# Side-chain swaps in a minibinder against a Streptomyces putative quinol monooxygenase

The surface that the binder covered on its target, a putative quinol monooxygenase from Streptomyces, was largely helical and mixed in character. Small alanines and larger hydrophobic residues lay alongside an arginine, a histidine and a serine, and the site extended onto a serine-rich loop and nearby strands. All structures and binding effects described here were computed, not measured.

Target sequence: MIAVLDARPGQEDAFRARIIELVREVRREPGCVTFTAYEARDVPGRFYLYEVYTDAAAFAAHLRTEHVHRFISAIPTLSTGGSSSLVQLDELPIA

Starting sequence of the 65-residue binder: MSDLDRALEILRKASPEAYENAKKIISNEEKGKLFREILEDGVRKGYDPYYLIEVAKLAKAVLLR

Folding the sequences together gives this model.
């Protein structure tokens, strides 16, 4: 899954700090396979989160954590949209 | 009043779209159980209505596929 999040103008540094904190916490979840954040080189304050969980129960557990609640609650202040862009992905079979 | 009923009432008052999303997810036998637990836990922990709205959107996008 890829999530695309944009910081509000003037909130880029604050939102980046929140995303870094979120990455650290999510990577401690037993059900997290991968959680990596990127900032677009040519669009400061646009972040891409690459997320993989073991299954649906792991994703549900992720949503129930306090650190996800804190992040979601910060979105109205720091970002132009919440979960506005989610792309579900299938891994290509590589022999 | 159950925690689930309380969560659904919060969604209904705050966002008709989030309420409809939640109803669709809850009707799914397997994925509905996971989502009901998310909502109940959020209500028990006192999480804000915005959180409930957003998890309903995320659950629709991720769990119902």
């Amino acid at each position: 899954m890829i999530a695309v999040l944009d910081a509000r103008p003037g909130q880029e540094d604050a939102f980046r700090a929140r995303i870094i904190e979120l990455v650290r916490e999510v990577r401690r979840e037993p059900g997290c396979v991968t959680f990596t954040a990127y900032e677009a080189r040519d669009v400061p304050g646009r972040f891409y989160l690459y997320e993989v969980y073991t299954d649906a129960a792991a994703f549900a557990a992720h949503l129930r954590t306090e650190h996800v609640h804190r992040f979601i609650s910060a979105i109205p202040t720091l970002s132009t949209g919440g979960s506005s862009s989610l792309v579900q992905l299938d891994e290509l079979p590589i022999a | 009043m159950s925690d689930l009923d309380r969560a659904l009432e919060i969604l209904r008052k705050a966002s008709p779209e989030a309420y409809e999303n939640a109803k669709k997810i809850i009707s799914n036998e397997e994925k509905g159980k996971l989502f009901r637990e998310i909502l109940e836990d959020g209500v028990r922990k006192g999480y804000d209505p915005y959180y409930l709205i957003e998890v309903a959107k995320l659950a629709k996008a991720v769990l119902l596929r």

The binder met this surface with its third and fourth helices and the loop between them. Helix 3 lay across target A56, A57 and A60 and presented acidic side chains to target R64. The loop reached target H69 and S73, while helix 4 ran from target I72 and P76 to F59 and M1. Each variant was compared with the reference, the best design up to that point, which was initially the starting design.

## E54N and L58T

Swapping E54N and L58T into helix 4 was predicted to diminish binding. Binder E54 had rested against target I72 and hydrogen-bonded to S83, and the shorter asparagine kept only the I72 contact. T58 retained the leucine's contact with target L86 and added F59 and L63, but other interactions disappeared, including the salt bridge from binder E37 to target R64. The threonine's wider set of neighbours evidently did not compensate, and the reference was retained.

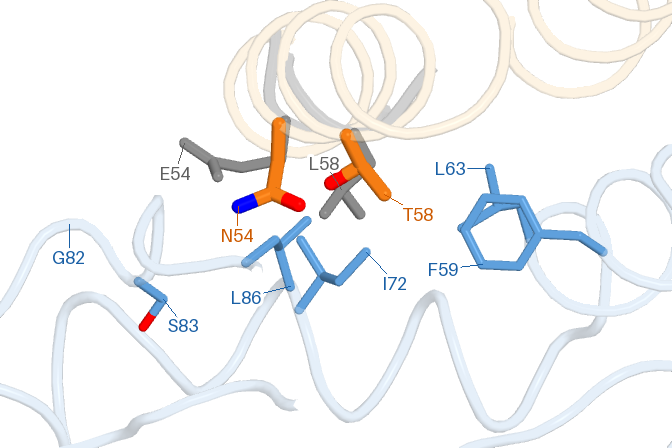
The L58T and E54N swaps beside target F59, L63, I72, S83 and L86, with old side chains in gray, new ones in orange and target residues in blue. In every panel, a dashed line is a polar contact in that particular model; some don't hold up in repeat predictions, and the text doesn't count them.

## Y50W and R65L

Predicted affinity was lower with Y50W in helix 4 and R65L at the binder's C-terminus. Tryptophan preserved the tyrosine's packing against target I72, I75 and P76, reached G82 and hydrogen-bonded to the I72 backbone. Binder L65, however, had no lasting partner, whereas the arginine had lain against target Q88. Either the terminal loss or the bulkier ring could have been responsible, and neither swap was kept.

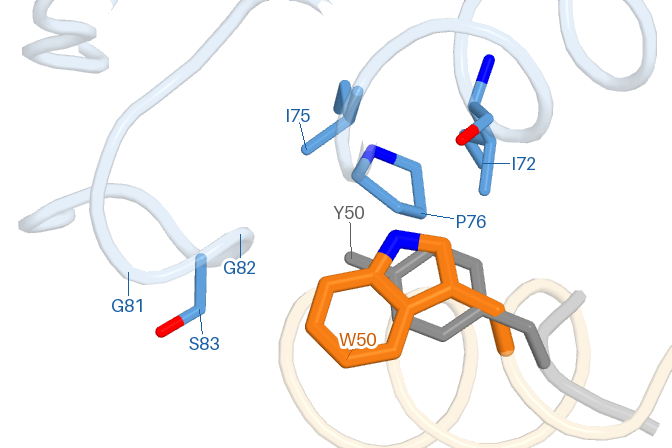
Y50W among target I72, I75, P76 and G82.

## Y50F and Y51E

The variant carrying Y50F and Y51E, adjacent in helix 4, was predicted to bind more weakly. Binder Y51 had packed against target H69 and I72 while hydrogen-bonding to the backbone of target L63. Glutamate bonded to H69 and S73 instead, and binder F50 exchanged the contact with target I72 for one with G82. New polar bonds may have been a poor substitute for a ring that both covered the surface and reached the backbone.

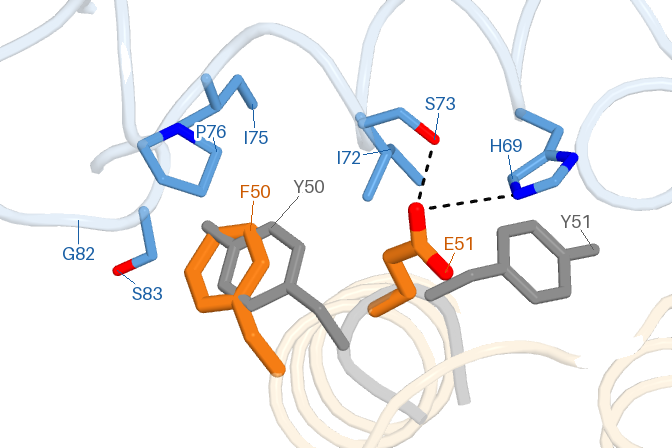
Y50F and Y51E with target H69, I72, S73, I75 and P76.

## Y51Q and R65N

Computed binding went down sharply with Y51Q and R65N. Binder N65 still contacted target Q88, so the more visible change was at position 51. There glutamine stayed against target I72 and hydrogen-bonded to S73, but gave up H69 and the bond to the target L63 backbone. Neighbouring binder Y50 also lost target I72, which suggested that Y51 helped to seat this end of helix 4.

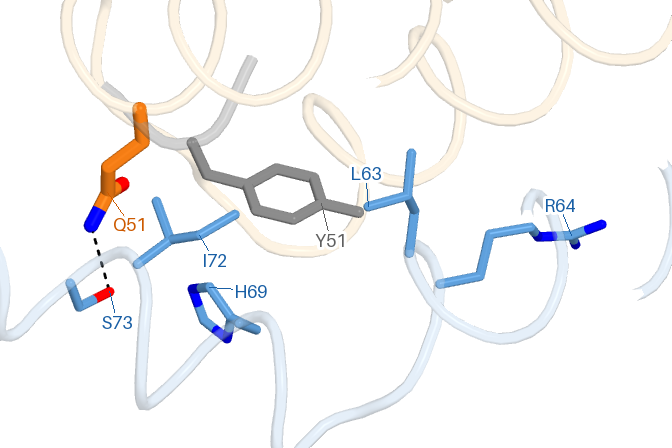
Y51Q near target L63, H69, I72 and S73.

## K31R and D41E

Together, K31R and D41E in helix 3 were expected to reduce affinity. Both preserved charge and partners: binder R31 lay against target A56, and binder E41 kept the packing and salt bridge with target R64. Binder L58 even gained contact with target F59 and L63. The contacts did not explain the decline, and the starting design remained the reference.

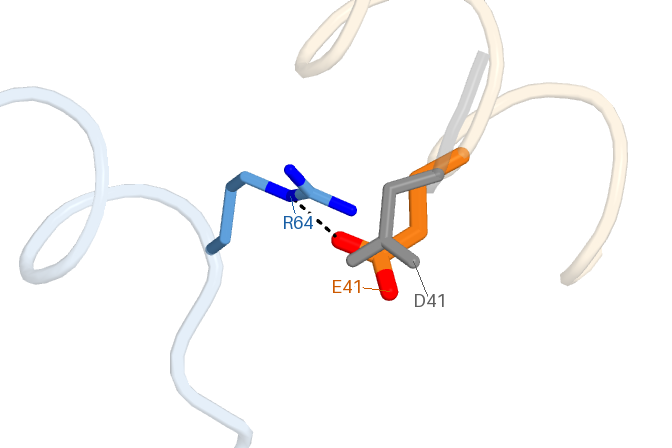
D41E opposite target R64.

## I26L and R65Q

Combining I26L in helix 2 with the terminal swap R65Q was predicted to boost binding. Neither isoleucine nor leucine at binder position 26 made a persistent target contact, and Q65 met target Q88 as the arginine had. Elsewhere, binder E54 gained packing against target S83, and binder R44 no longer sat close to the similarly charged target R64. Reduced repulsion or adjusted packing within the binder may have helped, although neither swap could be credited alone. This variant became the reference, and both swaps were carried forward.

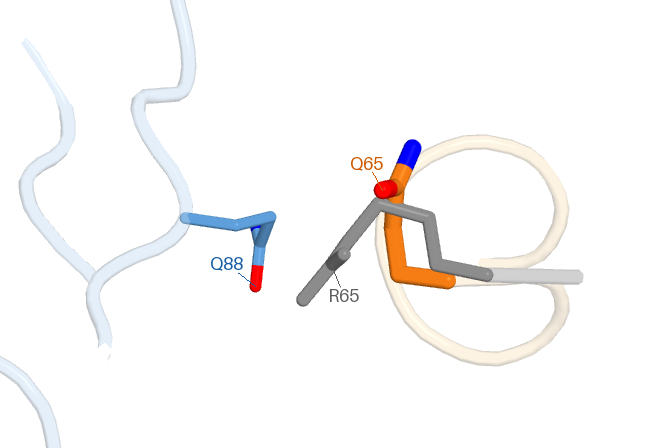
R65Q next to target Q88.

## L34F and Y51Q

Predicted affinity was far lower with L34F in helix 3 and Y51Q in helix 4. The binder could not be placed reliably on the target, so no new contacts could be assigned. In the reference, binder L34 had covered target A56, A57 and A60. Alanines let helices approach closely and may have left little room for phenylalanine, but Y51Q had already appeared in another strongly disfavoured variant.

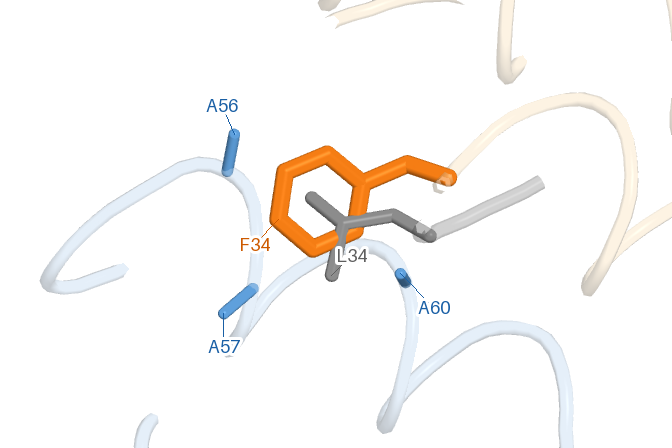
L34F with target A56, A57 and A60.

## L34I and V62D

The pair L34I and V62D was expected to reduce affinity greatly. Binder I34 only grazed target A60, where leucine had spanned the alanine patch. Near the end of helix 4, D62 stayed against target F59 but lost the valine's contact with M1. Branching close to the backbone may have spoiled the fit at position 34, and a carboxylate beside hydrophobic residues probably carried a desolvation cost.

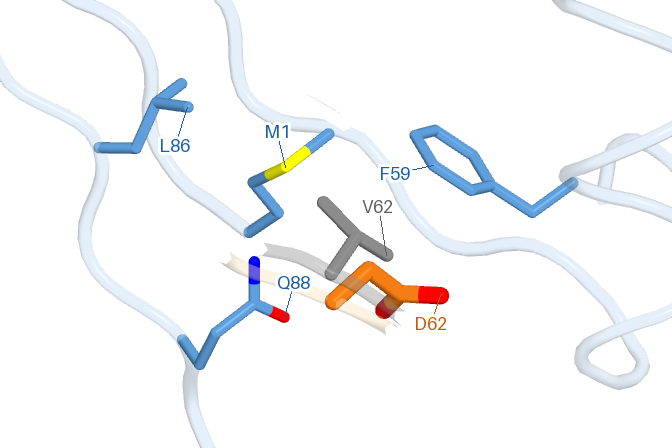
V62D beside target M1, F59, L86 and Q88.

## Y50V and Y51H

With Y50V and Y51H, the binder was predicted to bind much more weakly. Y50 had lain against target I72 and P76 in this reference, whereas valine scarcely reached P76. Binder H51 kept target H69 and I72 but hydrogen-bonded to S73 in place of the target L63 backbone. The salt bridge from binder D41 to target R64 also disappeared. Hydrogen bonds gained by binder K45 and Y47 apparently could not offset the shrinking of both side chains.

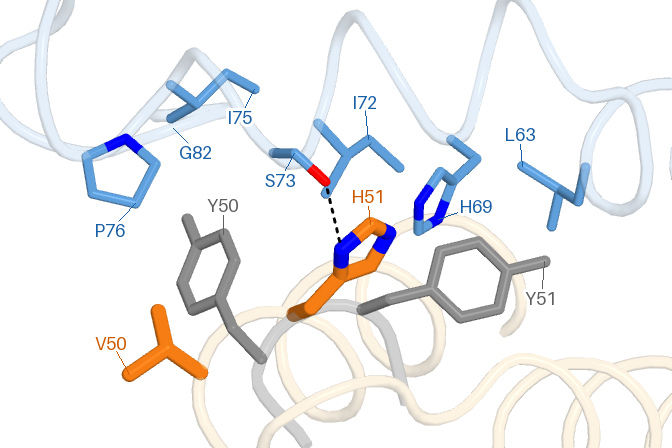
Y51H and Y50V facing target L63, H69, I72, S73 and P76.

## K45Q and K57Y

K45Q in helix 3 and K57Y in helix 4 left predicted affinity essentially unchanged. Binder K57 had only brushed target S83, while tyrosine packed against S83 and L86 and hydrogen-bonded to the S84 backbone. Binder position 45 exchanged a marginal contact with target R64 for one with E66, and binder D41 lost its packing against R64. Gains and losses may have cancelled, and the reference stayed as it was.

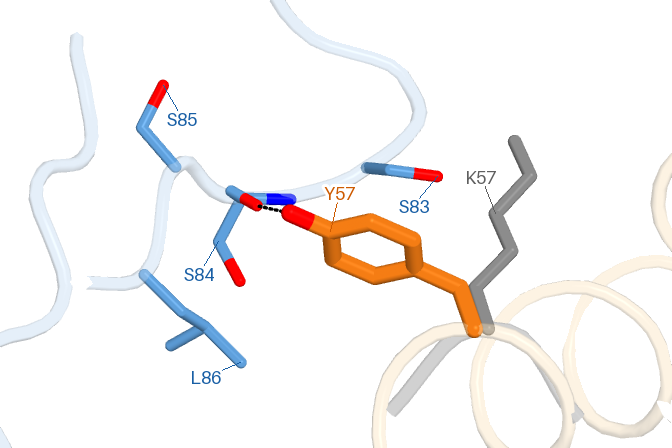
K57Y alongside target S83, S84, S85 and L86.

## L34V and Y50R

Introducing L34V and Y50R was predicted to diminish binding severely. Like isoleucine, valine at binder position 34 made only slight contact with target A60. Binder R50 kept target P76 but lost I72. Both helices thus gave up hydrophobic contact, a plausible reason for the size of the decline.

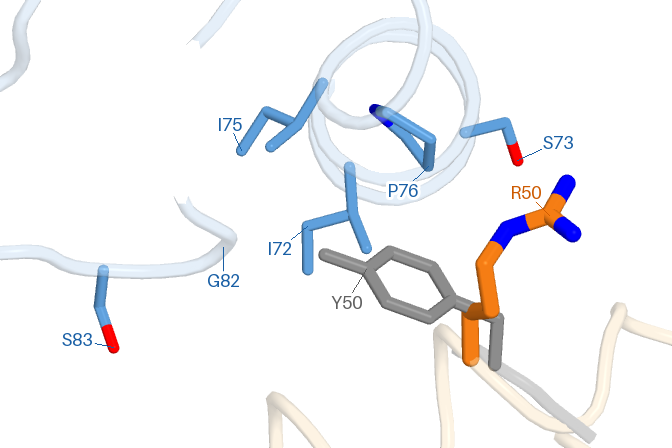
Y50R near target I72, I75 and P76.

## I38L and Y50E

Computed binding went down for I38L in helix 3 combined with Y50E. Binder L38 retained target L63 and R64 but lost A60, and E50 made only glancing contact with target I72 and P76. Binder L34 also lost A60, and binder E37 its salt bridge to R64. Side-chain shape may therefore have mattered at position 38, while glutamate seemed ill suited to the nonpolar surface under position 50.

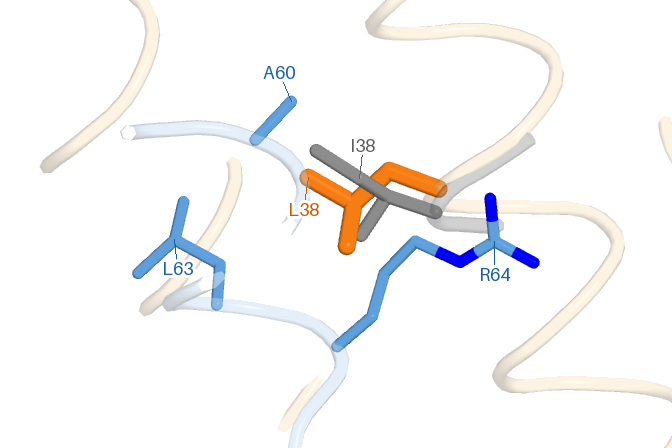
I38L beside target A60, L63 and R64.

## Y51L and E54W

The helix 4 swaps Y51L and E54W gave a much lower predicted affinity. Binder L51 lay against target I72 and S73, without the tyrosine's H69 contact or backbone hydrogen bond. Binder W54 spread over target I72, I75 and S84 but lost the glutamate's bond to the S83 backbone. Nonpolar packing apparently did not make up for these directional interactions.

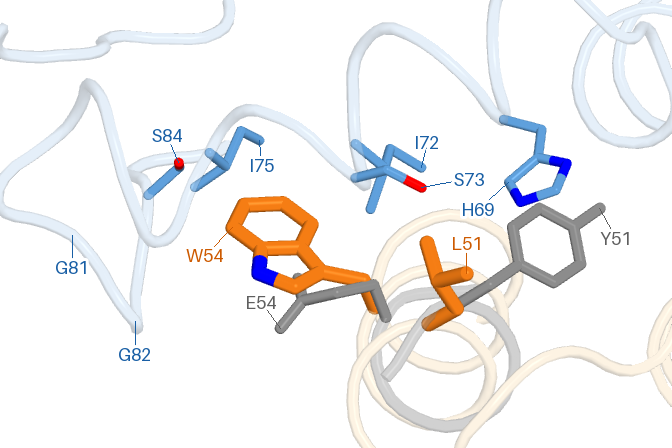
E54W and Y51L among target H69, I72, S73, I75 and S84.

## L34M and V62I

A variant with L34M and V62I was predicted to bind far more weakly. Binder M34 still covered target A56, A57 and A60, and I62 still met target M1 and F59, so the contacts offered no explanation. Methionine's flexibility or isoleucine's extra bulk may have been costly, but this remained conjecture.

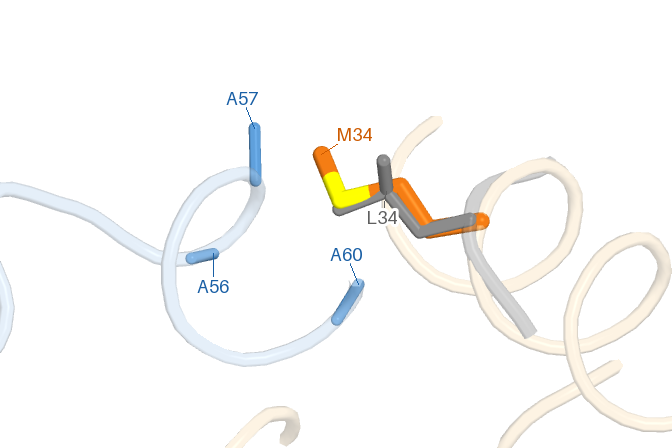
L34M opposite target A56, A57 and A60.

## Y51F and V62T

Y51F together with V62T was expected to reduce affinity. Binder F51 preserved the packing against target H69 and I72 but, lacking a hydroxyl, lost the bond to the target L63 backbone. The more polar T62 kept target F59 and lost M1. The result was consistent with a role for the tyrosine hydroxyl, although the threonine could equally have accounted for it. The reference still carried only I26L and R65Q.

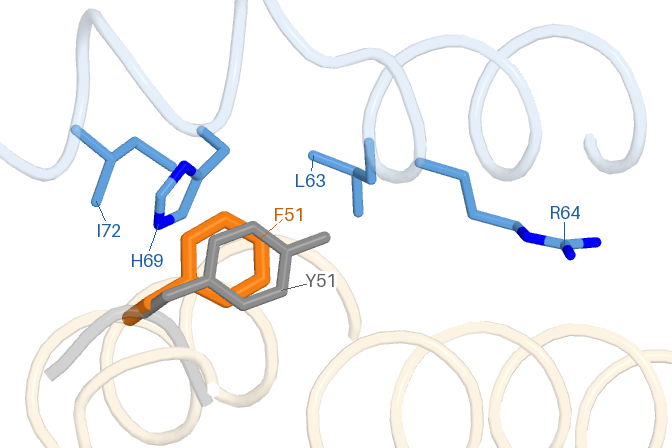
Y51F with target L63, R64, H69 and I72.

## K31A and K57R

With K31A in helix 3 and K57R in helix 4, the binder was predicted to bind more tightly. A31 gave up the lysine's contact with target A56. Where binder K57 had hardly reached target S83, arginine packed against it and hydrogen-bonded to both the backbone and side chain of S84. Binder D48 gained hydrogen bonds to target H69 and S73, although binder R44 again approached target R64. The guanidinium group, a versatile hydrogen-bond donor, plausibly suited the serine-rich loop, but its effect was not separated from that of K31A. Both swaps were kept.

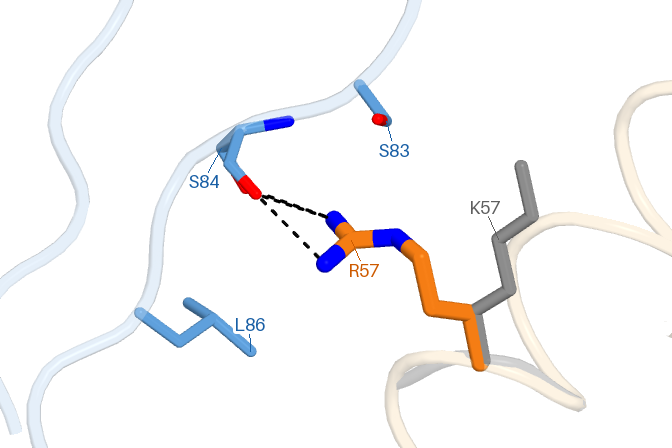
K57R alongside target S83, S84 and L86.

## The design with I26L, K31A, K57R and R65Q

The best design overall combined these four swaps. Its predicted affinity was far higher than that of the starting design, and its interface was modelled with confidence.

Final sequence: MSDLDRALEILRKASPEAYENAKKILSNEEAGKLFREILEDGVRKGYDPYYLIEVARLAKAVLLQ

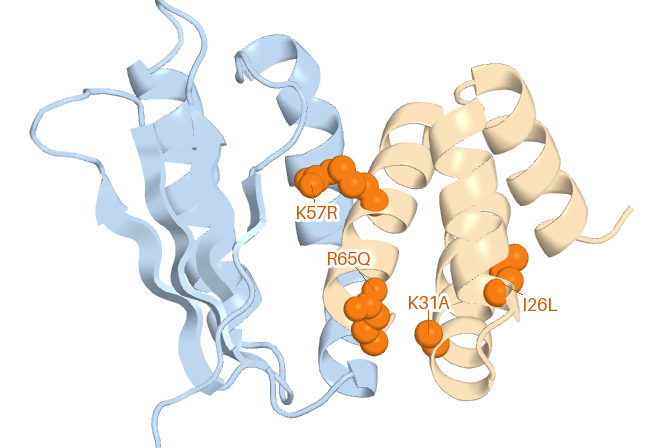
The whole final complex, with the target in pale blue, the binder in pale orange and the side chains changed by I26L, K31A, K57R and R65Q as orange spheres.

## What the predictions favoured on this target

Because swaps came in pairs, preferences at individual positions remained inferences. The predictions favoured a closely fitted hydrophobic core: binder L34 on the target's alanine patch, I38 against target A60, L63 and R64, L58 against target L63 and L86, and V62 against target M1 and F59. They also favoured tyrosines at binder positions 50 and 51, the first covering target I72, I75 and P76, and the second joining ring packing on H69 and I72 to a hydrogen bond with the target L63 backbone.

Around this core, the preferred design paired binder E37 and D41 with target R64, directed D48 towards target H69 and S73, kept E54 beside target I72, and placed a long hydrogen-bond donor, R57, at the target's serine-rich loop. Improvements came from swaps at or beyond the edge of the interface, with the core left intact. The predictions argued against smaller or charged replacements for the tyrosines, polar residues at binder position 62, and even conservative changes in shape at position 34, since every variant that altered any of these positions had lower predicted affinity.